# Binder design notes: mRNA interferase from Campylobacterota

The most distinctive feature of this site is a phenylalanine almost at the end of the target's chain. It is a broad aromatic surface, flanked by an arginine and a methionine, on which a binder can rest greasy side chains. The target is an mRNA interferase from Campylobacterota, a toxin-type enzyme that cuts messenger RNA; the sequence may be one domain of it. Every structure and every outcome on this page was computed, not measured in a laboratory.

Target sequence: MHFNIYWANLSPVVGREQAGHRPVLVISNDIENQMDIVTVIPVTSRKTGRKVYPNEVLFTLNGKEAILLCHQVRTISKQRLDKKISLLDPKLQQKVIDVLCMRFM

Starting binder, a 75-residue minibinder: GKSKEEVIKEVAEKVVKAFERLAGRPVSEEDKKAAVKYLKLYPSAEEIKRNLLQILLAFYTMVKDGSFAKYILNN

Predicted structure:
């Protein structure tokens, strides 16, 4: 599960959180994933002209540009995960952790 | 060196203090208890030390979301 992208059901949501069936990146490790919950980052497609902010990570998903919304990291029930899509490019995995952990610096 | 139990106690205190500093509110006693149980899932003191950033991130996110004690203590 760790650093793999899955389809997930994120409804219902609160506020401006990302909702619906969409890709999420699982960032919780195998020890954490023994629980009934996982920690995930929602993915959104990158529309033309969309800026990528410092709290986001640009990557490629199935040949198209996509954005990891690291500021929307959240816990969800493991039961909300559906089909696995792909592994996040290993070159980006440390970058994701660095962006998530900026608040602890 | 230090035992796994000593490392768990020290790391649990560290993650609690980091949360309180960043979120500006105290960690509940249930979430503190859950932190110890969560850290016991790691196989050794060395694995805890190696994964400290991941542990901080998980603790912060789950406590902030209100899910930590619920899932840790009831699983």
């Amino acid at each position: 599960m760790h650093f793999n992208i899955y389809w997930a059901n994120l409804s219902p949501v609160v506020g401006r959180e990302q909702a619906g069936h969409r890709p999420v990146l699982v960032i919780s490790n195998d020890i954490e994933n023994q629980m009934d919950i996982v920690t995930v980052i929602p993915v959104t497609s990158r529309k033309t002209g969309r800026k990528v902010y410092p709290n986001e990570v640009l990557f490629t998903l199935n040949g198209k540009e996509a954005i990891l919304l690291c500021h929307q990291v959240r816990t969800i029930s493991k039961q909300r995960l559906d089909k696995k899509i792909s592994l996040l490019d290993p070159k980006l995995q440390q970058k994701v952790i660095d962006v998530l952990c900026m608040r602890f610096m | 060196g230090k035992s796994k139990e000593e490392v768990i106690k020290e790391v649990a205190e560290k993650v609690v203090k980091a949360f309180e500093r960043l979120a500006g509110r105290p960690v509940s006693e249930e979430d503190k208890k859950a932190a110890v149980k969560y850290l016991k899932l790691y196989p050794s003191a060395e694995e805890i030390k190696r994964n400290l950033l991941q542990i901080l991130l998980a603790f912060y996110t789950m406590v902030k979301d209100g899910s930590f004690a619920k899932y840790i203590l009831n699983n």

That phenylalanine is Phe104. In the starting model the binder's Leu22, Leu56, Leu57 and Tyr60 lay against it. Further along, Tyr38 and Gln54 hydrogen-bonded to the target's acidic Glu32, while Met62, Tyr71 and Ile72 covered its Met35 and Ile37. Most of these binder residues sit on helix 3. Each design below was compared with the running best, which at first was the starting binder.

## Leucine in place of Asn51, valine in place of Tyr60

Both substitutions were on helix 3. Asn51 had only grazed the target's Asn29, while Tyr60 lay against Arg103 and Phe104. The design came out behind in the prediction, and the running best stayed as it was. The new model was too uncertain to show what Leu51 or Val60 touched. Valine has no aromatic ring to offer Phe104, which may have contributed, but the two changes were not separated.

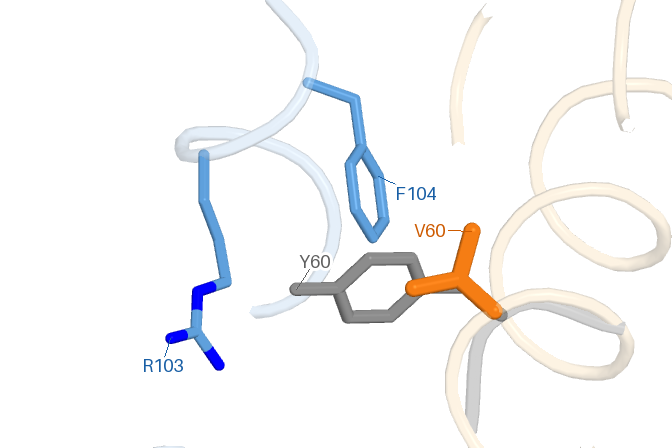
Valine in place of Tyr60 near the target's Arg103 and Phe104, with the old side chain gray, the new one orange and the target's residues blue. Each close-up shows one of several predicted models, with close polar atoms joined by dashes; a bond that most other predictions lack is treated as absent in the text.

## Tryptophan in place of Tyr71

Tyr71, on helix 4, lay against the target's Ile37. With tryptophan there, computed binding went down sharply, and the substitution was dropped. No trustworthy placement came out of the model, so the new contacts are unknown. Tryptophan's greater bulk may not have fitted beside Ile37.

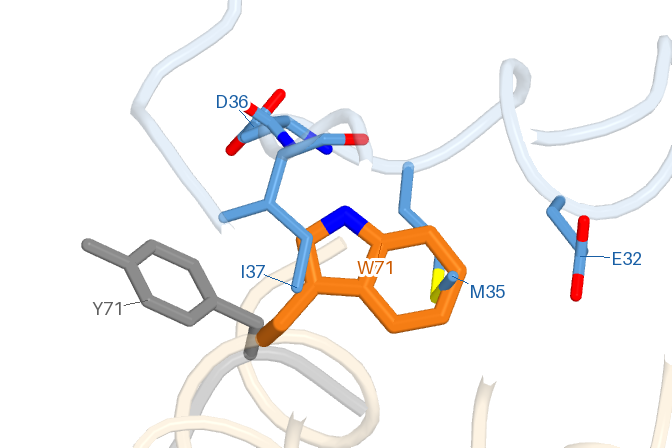
Tryptophan in place of Tyr71, laid onto the earlier design's pose, near the target's Glu32, Met35, Asp36 and Ile37.

## Isoleucine in place of Tyr60, leucine in place of Tyr71

This design replaced two tyrosines: Tyr60, against the target's Arg103 and Phe104, and Tyr71, against Ile37. It fell behind the running best, which did not change. The predicted pose was not firm enough to assign new contacts. Both substitutions kept a greasy side chain but gave up an aromatic ring, a possible cause that cannot be pinned on either position.

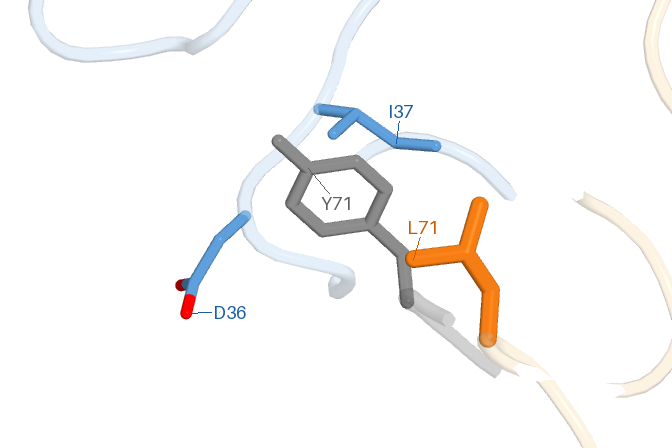
Leucine in place of Tyr71 near the target's Asp36 and Ile37.

## Asparagine in place of Tyr60, tryptophan in place of Met62

Tyr60 again started against the target's Arg103 and Phe104. Met62, also on helix 3, lay against Met35, Ile37 and Thr75. The pair came out far behind in the prediction and was not kept. How the new residues sat could not be read with any confidence. Asparagine is polar and a poor match for Phe104, though the bulky tryptophan may have been as much to blame.

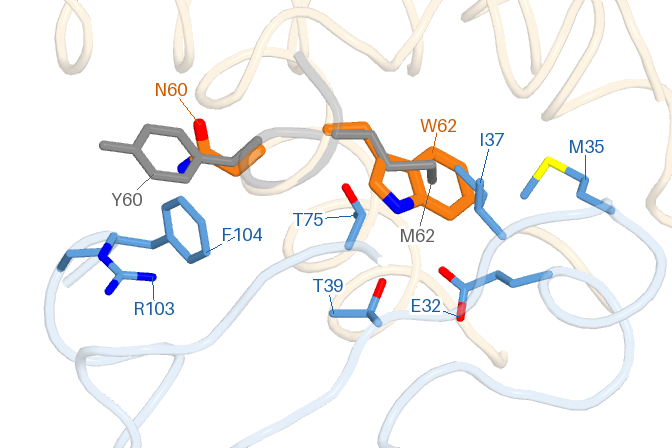
Tryptophan in place of Met62 and asparagine in place of Tyr60, laid onto the earlier design's pose, near target residues including Met35, Ile37, Thr75 and Phe104.

## Alanine in place of Asp65, threonine in place of Ser67

Both old residues served the target's Thr75: Asp65 hydrogen-bonded to its side chain and backbone, and Ser67 to its side chain. Computed binding went down, and the running best stood. The model left the new arrangement unresolved. Alanine's side chain cannot hydrogen-bond, whereas threonine keeps a hydroxyl, so the loss at 65 is the likelier reason, though untested alone.

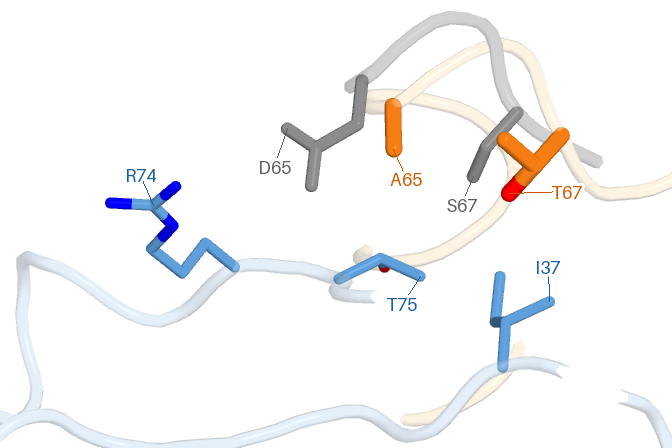
Alanine in place of Asp65 and threonine in place of Ser67 near the target's Ile37, Arg74 and Thr75.

## Tryptophan in place of Leu53

Leu53, on helix 3, lay against the target's Cys101. Tryptophan there put the design far behind the running best, and leucine was retained. No dependable contacts could be assigned to Trp53. This was a single substitution, so the drop belongs to it; the likely reason is that the large ring system was too big for a place that held leucine.

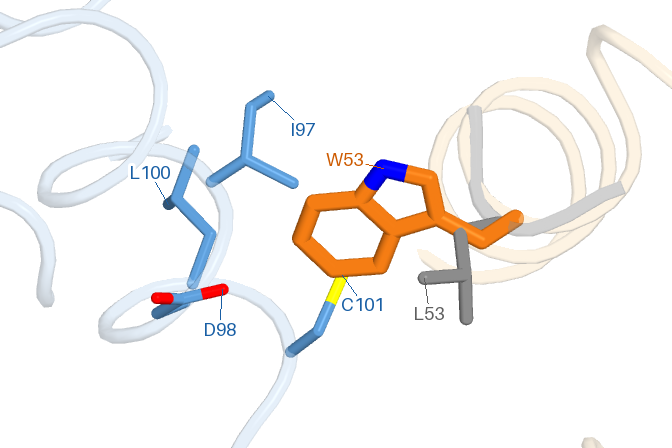
Tryptophan in place of Leu53, laid onto the earlier design's pose, near the target's Ile97, Asp98, Leu100 and Cys101.

## Glycine in place of Leu57

Leu57, on helix 3, touched the target's Ile27, Leu100 and Phe104. With glycine in its place, the design came out far behind in the prediction, and the running best was unchanged. The binder's position on the target was no longer predicted with confidence. Glycine has no side chain to cover those greasy residues, which probably explains the result.

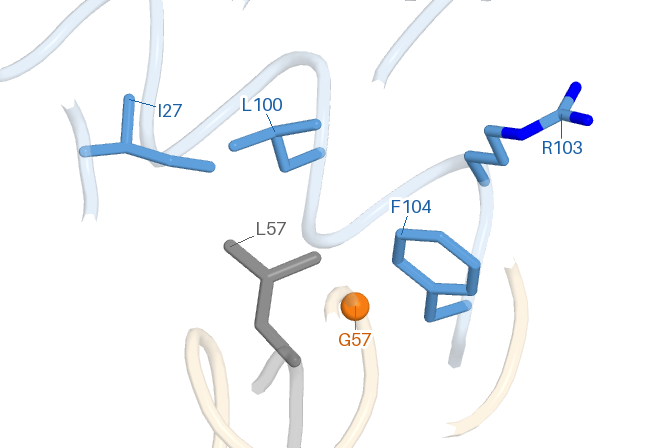
Glycine in place of Leu57 near the target's Ile27, Leu100, Arg103 and Phe104.

## Arginine in place of Tyr38, alanine in place of Met62

Tyr38, on helix 2, hydrogen-bonded to the target's Glu32 and lay against it and Met35. Met62 covered Met35, Ile37 and Thr75. Computed binding went down sharply, and neither substitution was carried forward. New contacts could not be made out. Arginine's charge should suit Glu32, so the much shorter alanine is a plausible culprit, but the pair was not taken apart.

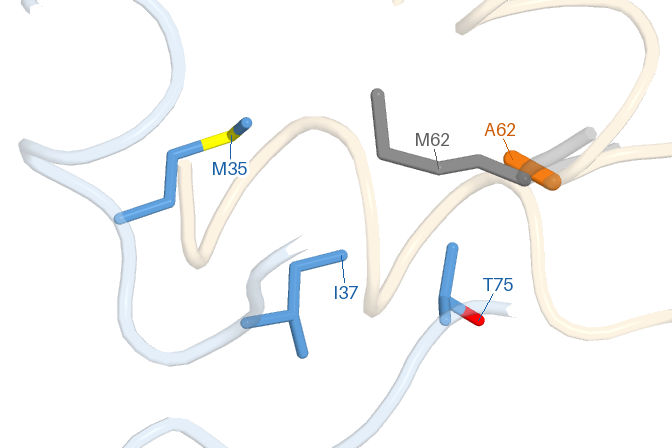
Alanine in place of Met62, laid onto the earlier design's pose, near the target's Met35, Ile37 and Thr75.

## Tyrosine in place of Asp65, methionine in place of Ile72

Asp65 made its hydrogen bonds to the target's Thr75, and Ile72, on helix 4, lay against Met35. The design finished far behind the running best, which remained in place. The model gave no reliable view of either new side chain. Putting a bulky ring where a small acid had been may have cost the Thr75 hydrogen bonds, but methionine could also have contributed.

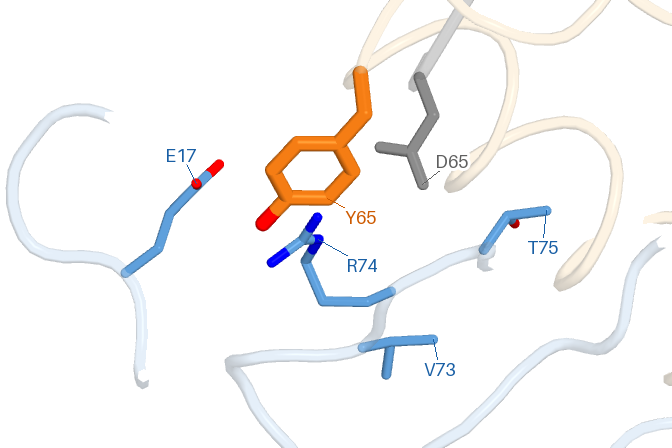
Tyrosine in place of Asp65 near the target's Glu17, Val73, Arg74 and Thr75.

## Arginine in place of Gln54, leucine in place of Asn75

Gln54, on helix 3, hydrogen-bonded to the target's Glu32 and to the backbone of Ile27, and lay against Asn29. Asn75, at the binder's end, only brushed Asp36. This design came out far behind in the prediction and was set aside. Its contacts could not be determined. Arginine's charge should suit Glu32, so charge does not explain the drop; its greater size might.

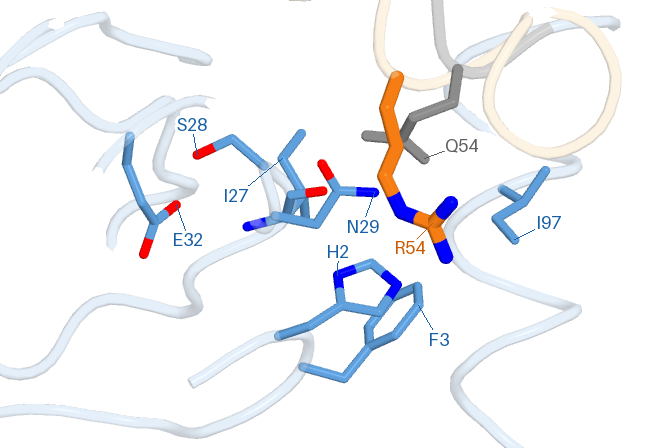
Arginine in place of Gln54 near target residues including Ile27, Ser28, Asn29 and Glu32.

## Methionine in place of Tyr71

Tyr71 still lay against the target's Ile37. Methionine alone at this position sent computed binding down, and tyrosine stayed in the running best. The predicted placement was again too loose to interpret. Methionine is greasy enough for Ile37 but lacks an aromatic ring; whether that was the reason, the contacts do not show.

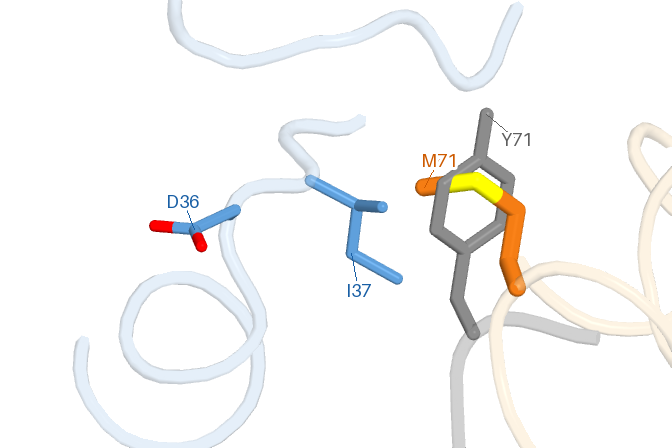
Methionine in place of Tyr71 near the target's Asp36 and Ile37.

## Alanine in place of Arg21, asparagine in place of Leu56

Arg21, on helix 1, made slight contact with the target's Phe104, and Leu56, on helix 3, lay against the same ring. The design ranked behind the running best, and both original residues were kept. The new side chains had no clear predicted position. Asparagine's polarity is a poor match for Phe104, a likely reason, though the loss of Arg21 cannot be excluded.

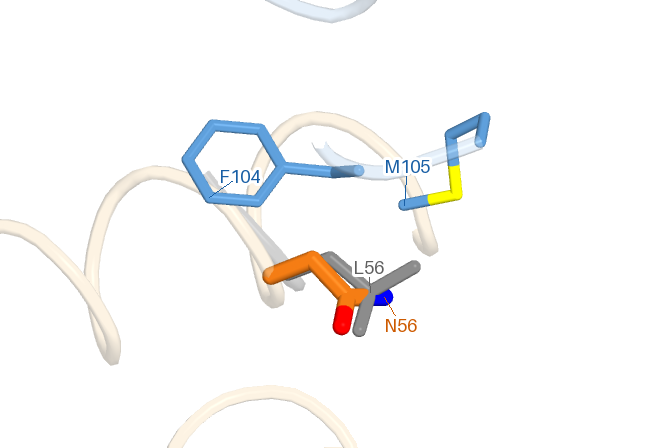
Asparagine in place of Leu56 near the target's Phe104 and Met105.

## Valine in place of Ile72

Ile72 lay against the target's Met35. The design with valine came out ahead in the prediction and became the running best, so Val72 was carried forward. Valine only skimmed Met35, and the binder's Lys64 came near Arg103, a pairing of like charges. Neither change explains the improvement.

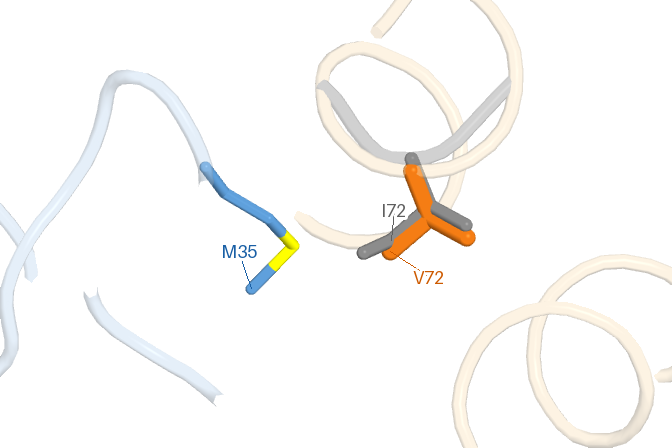
Valine in place of Ile72 near the target's Met35.

## Arginine in place of Ala58, isoleucine in place of Tyr71

In the running best, Ala58 on helix 3 just met the target's Glu32, and Tyr71 lay against Asp36 and Ile37. Computed binding went up, and both substitutions were carried forward. Arg58 hydrogen-bonded to the backbone of Glu32 and to Thr39, and lay along Glu32 and Ile37. Ile71 kept Ile37 but left Asp36. Elsewhere, Leu53 reached Ile97, Leu100 and Met105, while Leu22 left Arg103, Tyr38 left Glu32 and Tyr42 lost a hydrogen bond to Asn29. Arginine's positive charge suits acidic Glu32, a likely help, but the share due to Ile71 is unknown.

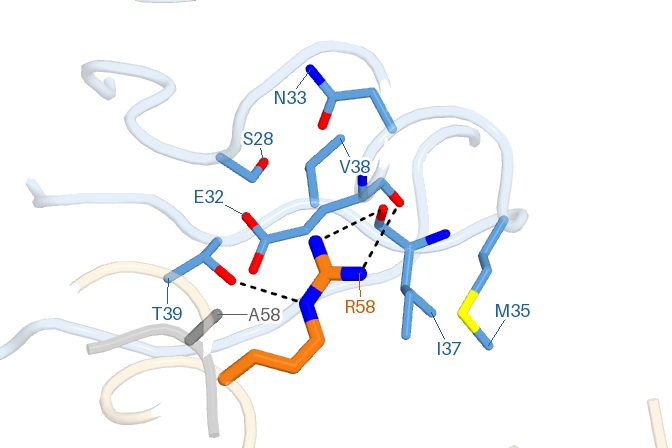
Arginine in place of Ala58 near target residues including Glu32, Ile37 and Thr39.

## Isoleucine in place of Val72

By now Val72 had no steady contact with the target. Returning isoleucine to this position put the design ahead of the running best, and Ile72 was carried forward. It lay against Met35 once more. Tyr38 moved from Met35 to Glu32, Tyr42 also met Glu32, and Gln54 met Ser28. Isoleucine's larger side chain probably covered Met35 better here, although the opposite exchange had been favored in an earlier background.

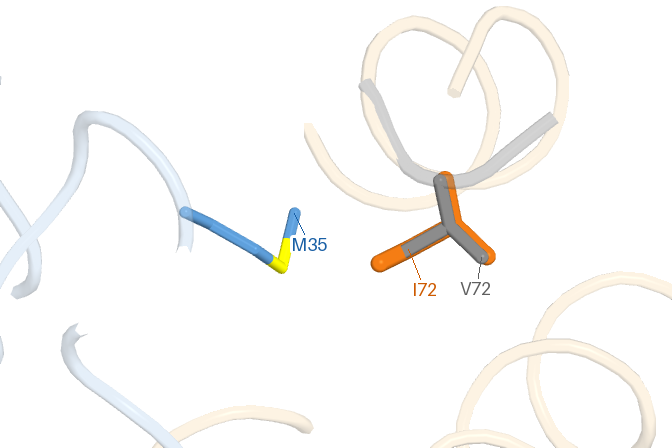
Isoleucine in place of Val72 near the target's Met35.

## Methionine in place of Leu52, valine in place of Leu56

Both positions are on helix 3. Leu52 lightly touched the target's Met105, and Leu56 lay against Phe104 and Met105. The design came out ahead in the prediction, and both substitutions joined the running best. Met52 and Val56 kept the same neighbors as their predecessors, while Arg21 lost a hydrogen bond to the backbone of Phe104. The contacts do not account for the gain.

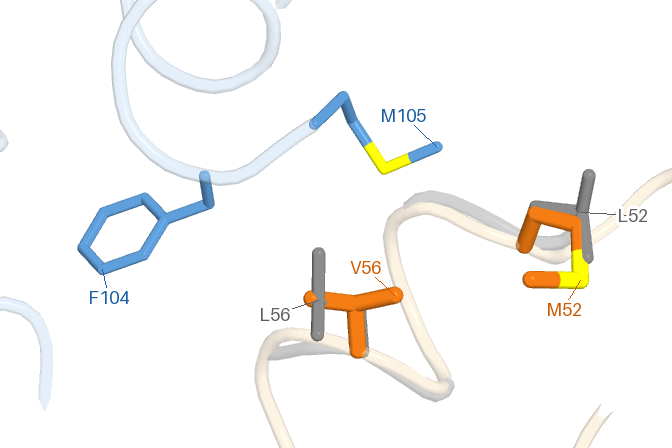
Valine in place of Leu56 and methionine in place of Leu52 near the target's Phe104 and Met105.

## Alanine in place of Val56, glutamine in place of Ile71

Val56 lay against the target's Phe104 and Met105, and Ile71 against Ile37. Computed binding went down sharply, so valine and isoleucine stayed. Ala56 made only light contact with Phe104, and Gln71 held no steady contact. Leu57 gained Val73, while Tyr38 left Glu32. The likely reason is less greasy surface at one or both positions.

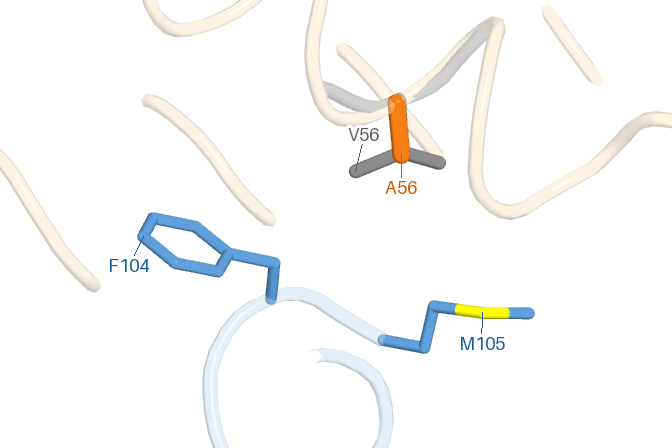
Alanine in place of Val56 near the target's Phe104 and Met105.

## Valine in place of Ile72, in the newer background

Ile72 lay against the target's Met35. This time valine left the design behind the running best, and isoleucine was kept. Val72 still touched Met35, but Gln54 lost its hydrogen bond to the backbone of Asn29. Valine's smaller size may have weakened the fit, yet the same exchange had come out ahead before, so the surroundings evidently matter.

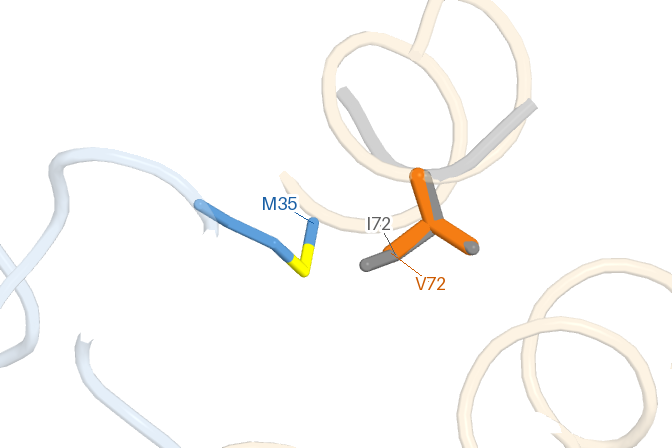
Valine in place of Ile72 near the target's Met35.

## Valine in place of Leu22, glutamine in place of Arg58

Leu22, on helix 1, lay against the target's Phe104. Arg58 formed a salt bridge with Glu32, hydrogen-bonded to that residue's backbone and to Thr39, and lay against Glu32 and Ile37. The design came out far behind in the prediction, and neither substitution was kept. Val22 touched Arg103 and Phe104. Gln58 kept Glu32 and the Thr39 hydrogen bond but lost the rest. Hydrogen bonds appeared from Arg21 to the backbone of Phe104, from Tyr42 to Asn29 and from Gln54 to Glu32; Asn51 lost one to Asn29, and Leu53 left Leu100 and Met105. Glutamine is uncharged and cannot form the salt bridge, the likeliest reason, though Val22 was not tested apart.

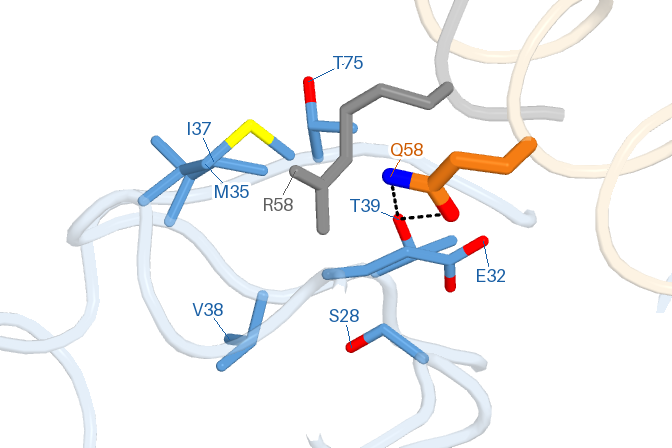
Glutamine in place of Arg58 near target residues including Glu32, Ile37 and Thr39.

## The overall best

The overall best was the design that introduced Met52 and Val56. Relative to the starting binder it also carried Arg58 and Ile71, with isoleucine at 72 as at the start. It came out far ahead of the starting binder in the prediction, with a confidently modelled interface.

Final binder: GKSKEEVIKEVAEKVVKAFERLAGRPVSEEDKKAAVKYLKLYPSAEEIKRNMLQIVLRFYTMVKDGSFAKIILNN

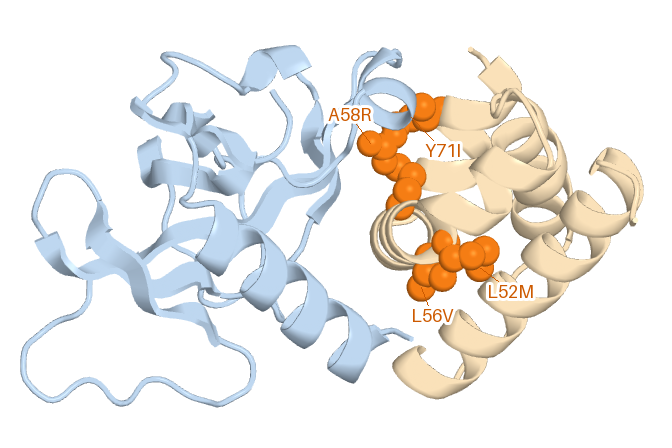
The whole final complex, with the target in pale blue, the binder in pale orange, and the side chains that differ from the start as orange spheres.

## What this target wants from a binder

The predictions favor a greasy helix 3 against the target's C-terminal end. Leu57 should stay: glycine there was strongly disfavored. Leu53, which reached Ile97, Leu100, Cys101 and Met105 in the final model, should not become tryptophan. At 56, facing Phe104 and Met105, leucine and valine both served, while alanine and asparagine appeared only in designs that fell behind, each with a second substitution. Tyr60 is best left alone, since valine, isoleucine and asparagine all accompanied losses, though never by themselves.

Around Glu32, the predictions favor a positive, hydrogen-bonding side chain at 58. Arginine arrived there in a design that came out ahead, and its replacement by glutamine coincided with a large drop, but both designs carried another change. Tyr38 and Gln54 also serve this patch; arginine accompanied large losses at each, so positive charge is not welcome everywhere near Glu32.

Beside Met35 and Ile37, the binder needs greasy side chains of moderate size. Met62 looks worth keeping, with the caution that its replacements were always paired. At 71, tryptophan and methionine failed to help on their own, and isoleucine was favored only alongside Arg58. At 72, isoleucine suits the final background, although valine was favored earlier.

Near Thr75, the early losses at Asp65 argue for caution, but in the final model the hydrogen bond to Thr75 came from Thr61 instead. Overall, the predictions advise against oversized rings in the helix 3 and helix 4 contacts, and against trimming or adding polarity where the binder meets Phe104 and Ile37.